# Mutating a nanobody against a Flavobacteriaceae four helix bundle protein

The target is a four helix bundle protein from Flavobacteriaceae: MTIQRFEDLKVWQKSQDLAVLIYKQFRDSKDFGFREQITRASVSISNNIAEGFERSSNADFKRFLYFSLASNSELRSMFYLAQSL

The starting nanobody, numbered sequentially like the target: QVQLVESGGGLVQAGGSLRLSCAASRSTSSILSMGWYRQAPGKQRELVADIFDDGIIFYADSVKGRFTIARDNAKNTAYLQMNSLKPEDTAVYYCNARPRYSYTEQLWGQGTQVTVSS

Structure prediction before any mutation:
Amino acid sequence: MTIQRFEDLKVWQKSQDLAVLIYKQFRDSKDFGFREQITRASVSISNNIAEGFERSSNADFKRFLYFSLASNSELRSMFYLAQSL
Amino acid sequence: QVQLVESGGGLVQAGGSLRLSCAASRSTSSILSMGWYRQAPGKQRELVADIFDDGIIFYADSVKGRFTIARDNAKNTAYLQMNSLKPEDTAVYYCNARPRYSYTEQLWGQGTQVTVSS
């Protein structure tokens, strides 16, 4: 395996695709507070993966993946709320 | 705003023990993780230990088996028990907290010197 950049990680690529979809879905929303929070949550998923990849230890990389999982769960929760309203 | 209040630290002989604590001033927001980084002179800041609100714990390899992190969620306080201290543990130890819904924001304490004499 020769993954040398976080951009080559499939999980990072998929999380970026998700962030793009979230930005598109809420681009015209007038609920600026909710839009800001859901878009920040979506970007945080991929940013934590990227930051974790650049850490010097496997333990620290795993820790950042847990931060990313937390952001993913929060995004899912916010998205279900948006669909119910 | 959440503020971190640190205590503990000091000078100790090799083989000795110290206990650090770190309390967040507010608890109305969830604190996702609390822990410590350390920085020795001329070195990069490195993870020591981190504990999540669900009890998941991460340790640096260099401290596994010697350090124990614990958390009191009701008090928003984390504790780092440092046993079998070595001179290479000498560093400034910084409490770190990451609130939920702050995503990339981190809160840092002012730092506590730990010095382990041989």
């Amino acid at each position: 395996m020769t993954i040398q950049r976080f951009e080559d990680l499939k999980v990072w690529q998929k999380s970026q695709d998700l962030a793009v979809l979230i930005y598109k879905q809420f681009r015209d929303s007038k609920d600026f507070g909710f839009r800001e929070q859901i878009t920040r949550a979506s970007v945080s998923i991929s940013n934590n993966i990227a930051e974790g990849f650049e850490r010097s230890s496997n333990a620290d990389f795993k820790r950042f993946l847990y931060f990313s999982l937390a952001s993913n769960s929060e995004l899912r929760s916010m998205f279900y709320l948006a669909q119910s309203l | 705003q959440v503020q971190l209040v640190e205590s503990g630290g000091g000078l100790v002989q090799a083989g000795g023990s110290l206990r650090l604590s770190c309390a967040a001033s507010r608890s109305t927001s969830s604190i996702l993780s609390m822990g410590w980084y350390r920085q020795a002179p001329g070195k990069q800041r490195e993870l020591v230990a981190d504990i999540f609100d669900d009890g998941i714990i991460f340790y640096a390899d260099s401290v596994k088996g010697r350090f124990t992190i614990a958390r009191d969620n009701a008090k928003n306080t984390a504790y780092l028990q440092m046993n079998s201290l070595k001179p290479e543990d000498t560093a400034v130890y910084y409490c770190n907290a990451r609130p939920r819904y702050s995503y990339t924001e981190q809160l840092w304490g002012q730092g506590t010197q730990v010095t382990v004499s041989s």

Every structure here, and every gain, loss or tie, is computed rather than measured.

## 1. What do N96D and Q106W do?

These two CDR3 mutations are expected to help. Neither original residue holds a steady contact. Now W106 lies against the target's F64 and F67, plausibly covering an oily patch, while D96 brings a negative charge near its R63. The binder's Y103 also gains a hydrogen bond to the target's E74. This mutant becomes the incumbent.

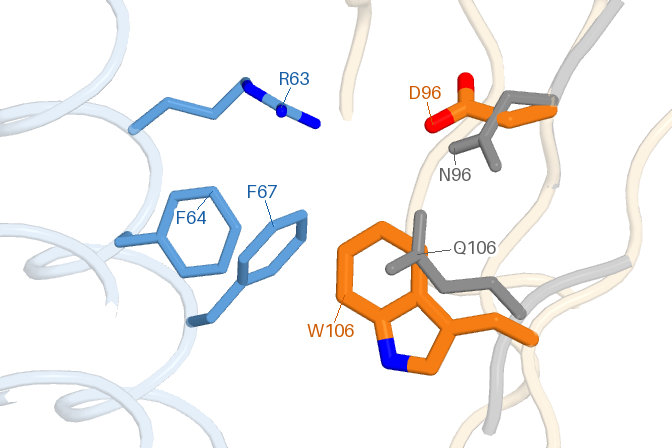
Q106W and N96D near R63, F64 and F67, with old side chains gray, new ones orange and target residues blue. These views use one predicted model apiece and draw its polar contacts as dashes; the text goes by what most predictions agree on, which may be fewer bonds.

## 2. How about Y103F with T104Q?

Little change is expected, so the incumbent stays. Y103 spans the target's R40, A41, S44, S71, E74 and M78, whereas F103 meets only Q37. Q104 loses threonine's contact with R40. The binder's S102 may compensate by picking up R40, A41 and E74.

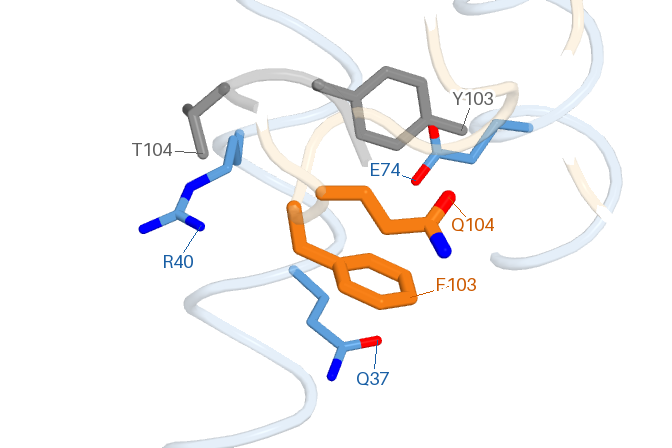
Y103F and T104Q near the target's Q37, R40 and E74, with the old binder laid onto the new pose.

## 3. Where do Y59R and Y101S lead?

The prediction is a tie, and neither is kept. Binder position 59 only grazes the target either way. S101 gives up tyrosine's packing on the target's E74 and M78 and its backbone hydrogen bond to Q37, but neighboring S102 bonds to E74, perhaps offsetting the loss.

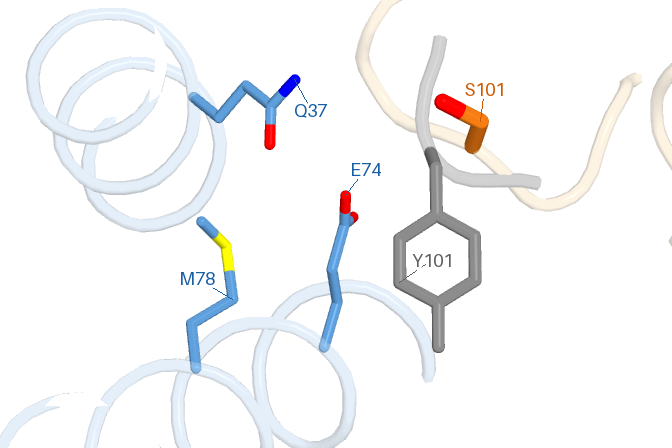
Y101S beside the target's Q37, E74 and M78.

## 4. What happens with S33T and W106Q?

The pair is expected to hurt badly, leaving no reliable pose. S33 only brushes the target's F67, so removing tryptophan's broad ring from F64 and F67 is the likelier cause, though the mutations are not separated.

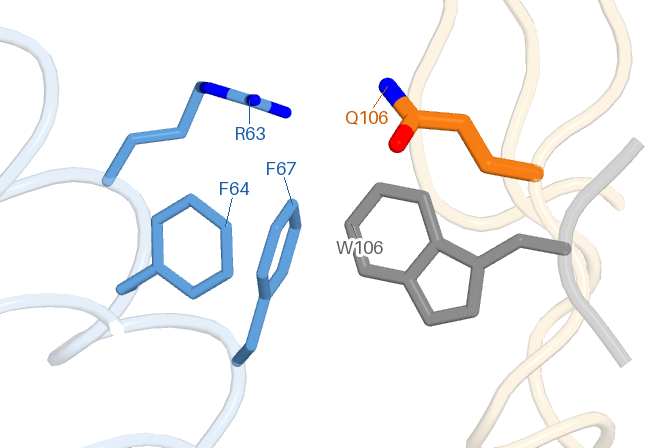
W106Q beside the target's R63, F64 and F67.

## 5. What about R98F and Y101L?

This mutant is expected to hurt severely, and its placement is uncertain. In the incumbent, R98 rests on the target's F67 and hydrogen-bonds to N48, a bond phenylalanine's side chain cannot make. Since position 101 has already tolerated serine, suspicion falls more on R98F.

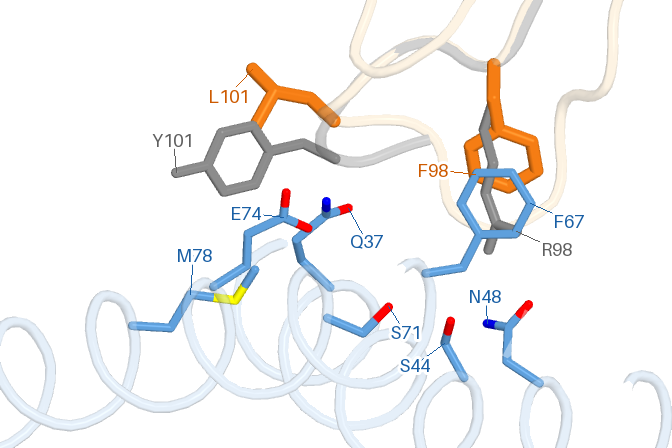
R98F and Y101L, laid onto the earlier pose, near the target's Q37, N48, F67 and E74.

## 6. How do D96Q and R100W fare?

They are expected to hurt. W100 trades arginine's salt bridge with the target's E74 for packing, and Q96 still skims R63 but lacks a complementary charge. The binder's Y103 also loses its hold on A41, S44 and E74, although S102 gains bonds to E74.

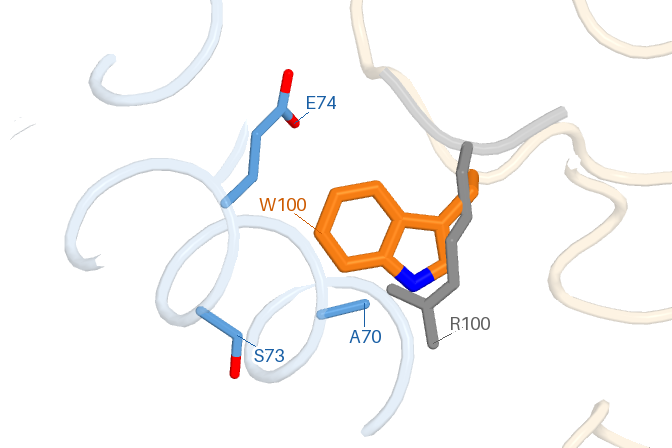
R100W near the target's A70, S73 and E74.

## 7. What comes of L32F, S33F and R100P?

The trio is expected to hurt greatly, with no convincing complex. L32 normally sits against the target's F67 and A70, where two new rings in CDR1 may not fit. Proline also removes the charge that pairs with E74 and constrains CDR3's backbone.

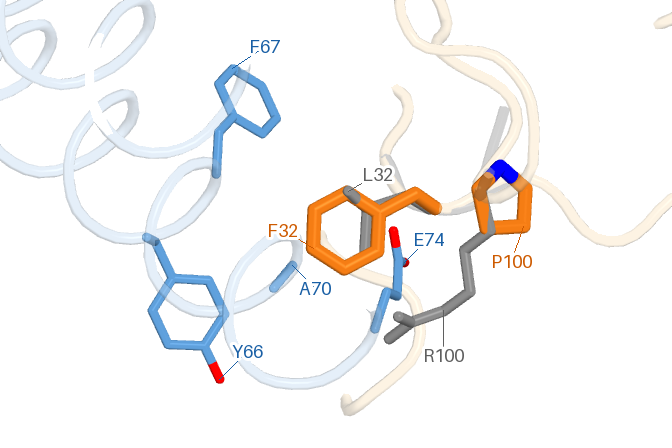
L32F and R100P, laid onto the earlier pose, near the target's Y66, F67, A70 and E74.

## 8. And L32V with Y103E?

These are expected to hurt a great deal, and the model cannot place the binder with confidence. Valine may be too short to reach the target's F67 and A70. Glutamate would put a negative charge where tyrosine bonds to the target's acidic E74.

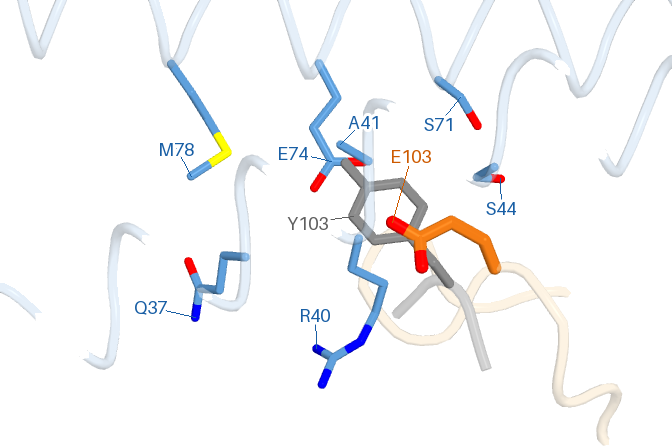
Y103E among the target's R40, A41, S44, S71 and E74.

## 9. What is the effect of R100E and Y101R?

The combination is expected to hurt. R101 takes over the salt bridge to the target's E74, but tyrosine's contacts with Q37 and M78 disappear, and E100 finds no steady partner. Moving the positive charge along the loop apparently does not make up for that.

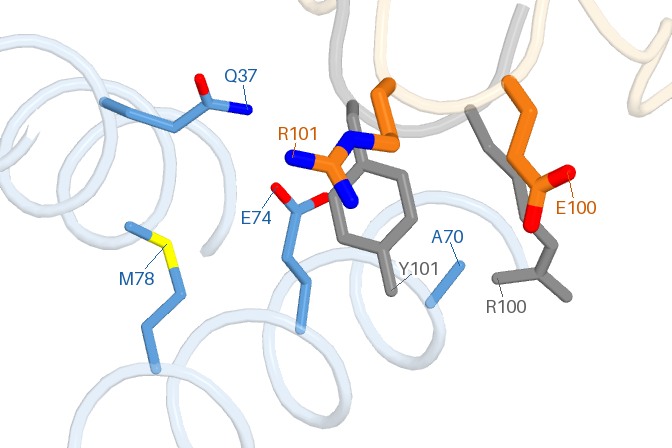
Y101R and R100E near the target's Q37, E74 and M78.

## 10. How does the trio S33F, Y103K and W106E do?

It is expected to hurt heavily, yielding no trustworthy pose. Charges replace two well-packed rings: Y103, near the target's positive R40, and W106, on its nonpolar F64 and F67. F33 adds bulk too, so blame cannot be assigned.

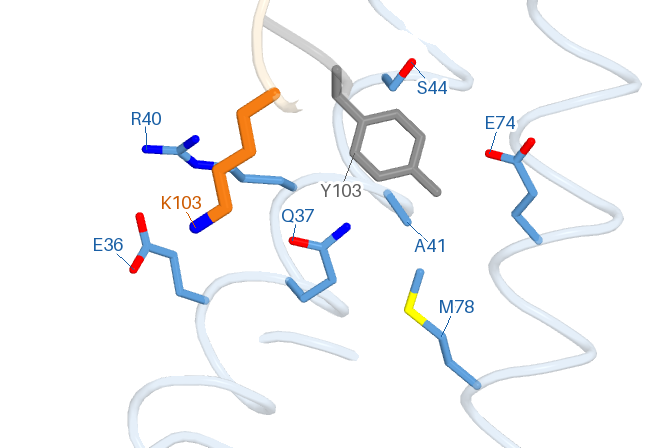
Y103K, laid onto the earlier pose, near the target's R40, A41, S44 and E74.

## 11. What do F58L and Y101F bring?

Together they are expected to help, making a new incumbent. L58 keeps the target's K62 and R63 while letting go of Y66. F101 retains tyrosine's contacts and adds a backbone hydrogen bond to E74, suggesting the hydroxyl is dispensable.

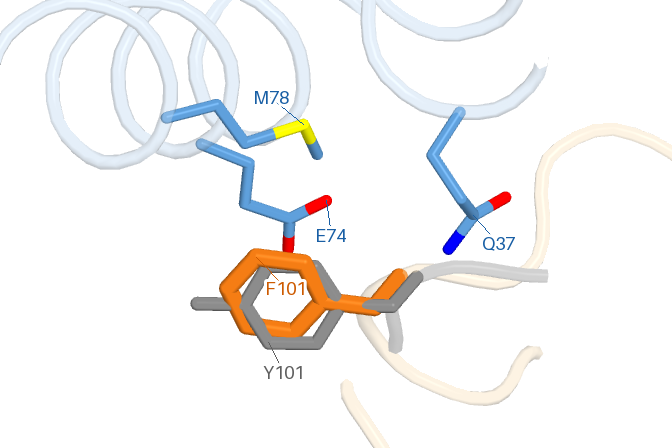
Y101F beside the target's Q37, E74 and M78.

## 12. What follows from F52I and Y103L?

Losing these rings is expected to hurt sharply. I52 keeps the target's Y66 but misses F67, and L103 reaches only S71 and E74. The binder also loses R100's salt bridge and F101's bond to Q37, so both CDR2 and CDR3 seem to loosen.

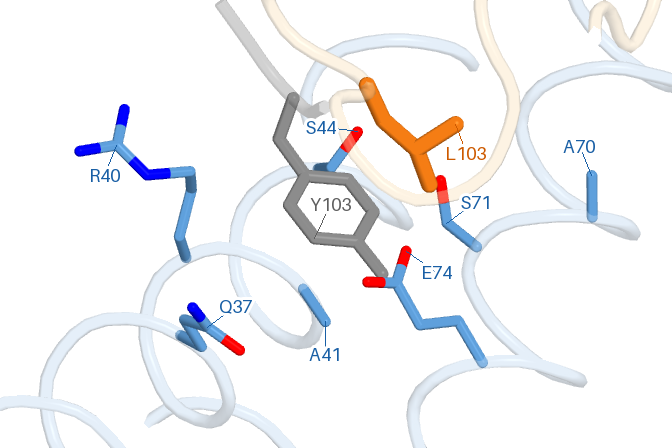
Y103L near the target's R40, A41, S71 and E74.

## 13. Do I56V and T104L make a difference?

They are expected to hurt. V56 still touches the target's Y66 and L104 still touches R40, so their own contacts do not explain why. Nearby, R100's salt bridge and F101's backbone bonds vanish, hinting at a shifted CDR3.

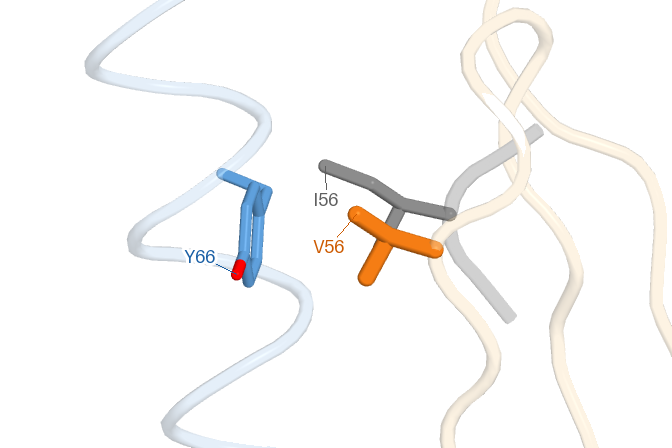
I56V beside the target's Y66.

## 14. What do F52Y, R100Q and Y103V add up to?

This set is expected to hurt substantially. Y52 gains a hydrogen bond to the backbone of the target's R63 but leaves F67. Q100 and V103 both lose E74, as does F101's backbone, which probably leaves CDR3 poorly anchored.

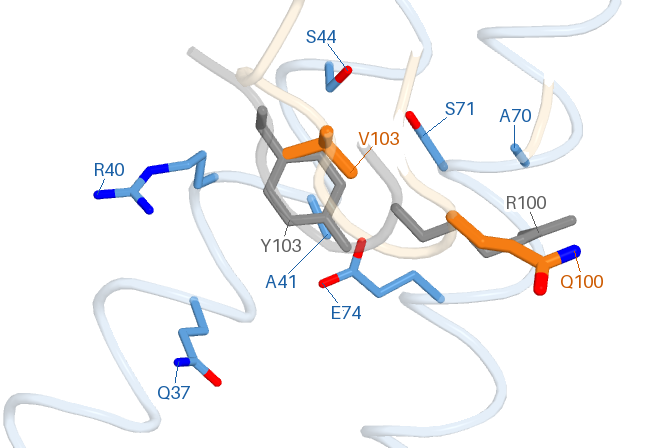
Y103V and R100Q near the target's R40, A41, S71 and E74.

## 15. How do L58E, F101L and Y103M play out?

The three are expected to help, and this mutant takes over as incumbent. E58 packs against the target's K62, a sensible charge match, though no salt bridge appears. L101 keeps only E74, while flexible M103 shifts to E36, Q37 and R40.

The binder's S102 now hydrogen-bonds to E74 and to A41's backbone, and R100's salt bridge is gone. The rearranged loop may account for the gain, but no single mutation can claim it.

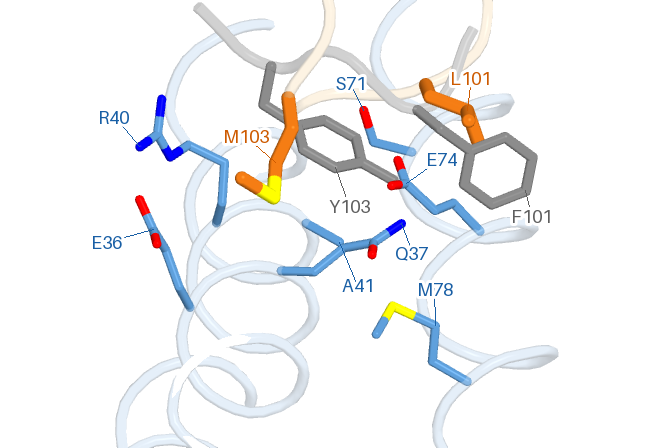
Y103M and F101L near the target's E36, Q37, R40 and E74.

## 16. What if L101Y joins W106Q?

They are expected to hurt considerably. Y101 makes no lasting contact, and Q106 merely grazes the target's R63 and F67. The binder's S102 also loses its bond to A41. Tyrosine served at 101 in earlier incumbents, so losing tryptophan is again the stronger suspect.

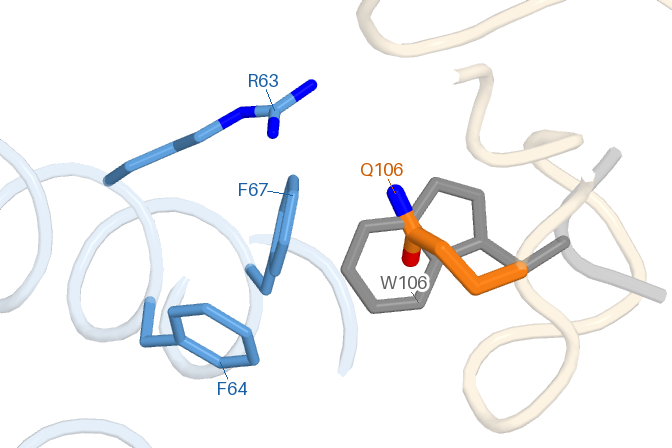
W106Q near the target's R63, F64 and F67.

## 17. What about Y59G, L101F and S102G?

This mutant is expected to hurt. Contacts at binder positions 59 and 101 hardly change, but G102 loses serine's hydrogen bonds to the target's A41 and E74. M103 also comes away from E36, Q37 and R40, suggesting serine steadies the loop.

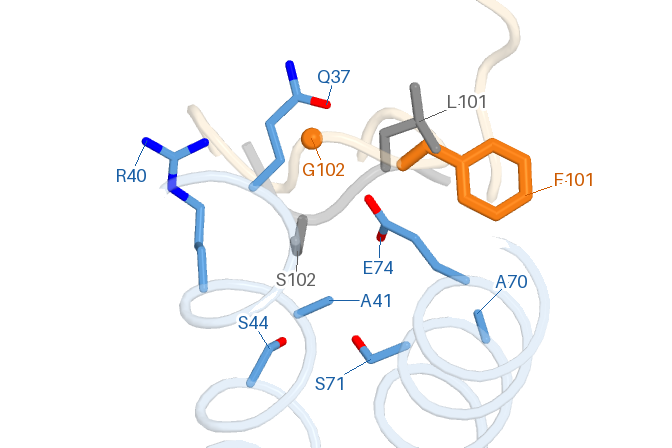
S102G and L101F near the target's R40, A41 and E74.

## 18. Where do I56M and S102N leave things?

The pair is expected to hurt. M56 preserves packing on the target's Y66, but N102 has no stable contact, and M103 again loses its partners. Although polar, asparagine may be too large for serine's niche.

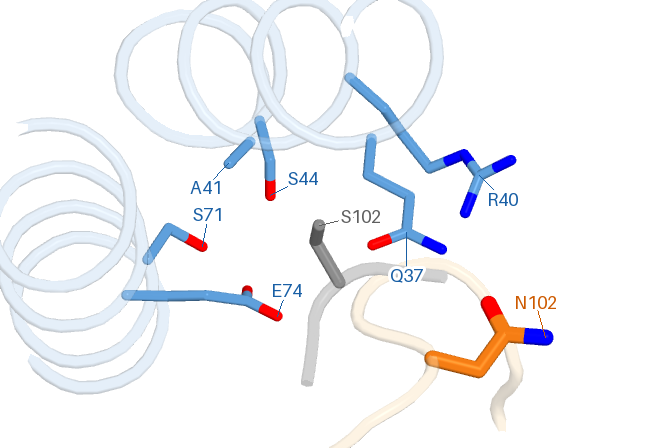
S102N near the target's R40, A41, S44 and E74.

## What does this target want from a binder?

Mutant 15 is the best overall, carrying F58E, N96D, Y101L, Y103M and Q106W. Its modelled interface is confident, and it is predicted to be far better than the start: QVQLVESGGGLVQAGGSLRLSCAASRSTSSILSMGWYRQAPGKQRELVADIFDDGIIEYADSVKGRFTIARDNAKNTAYLQMNSLKPEDTAVYYCDARPRLSMTEWLWGQGTQVTVSS

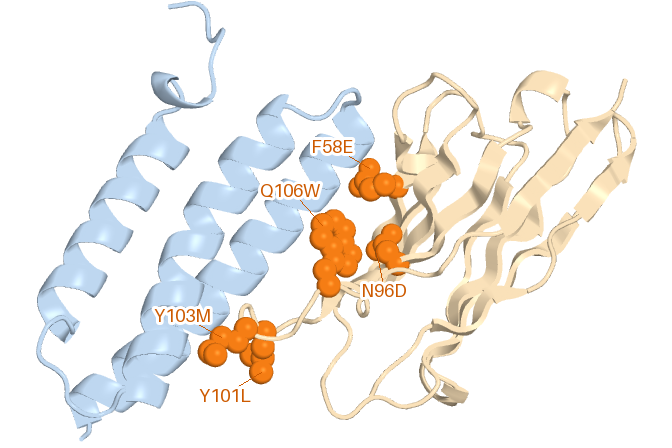
The final complex, with the target pale blue, the binder pale orange and side chains that differ from the start as orange spheres.

The predictions favor nonpolar cover for the target's F64, Y66, F67 and A70, supplied by the binder's L32, F52, I56 and W106. The binder's R98 adds packing on F67 and a hydrogen bond to N48.

Around the target's R63, they favor acidic and polar partners: the binder's D50 and D96 form salt bridges, while S33 and Y37 make hydrogen bonds. The binder's E58 sits beside the target's K62.

In CDR3, the preferred arrangement has a small serine at 102 bonding to the target's A41 and E74, flanked by leucine and methionine. Position 101 accepts several side chains, and R100's salt bridge is not essential, although every mutant replacing that arginine fares worse.

The predictions argue against polar replacements for W106, bulk at 33, glycine or asparagine at 102, and charged or branched aliphatic residues at 103, as well as against changing L32, F52 or R98. Because mutations always come in groups, each of these preferences is an inference.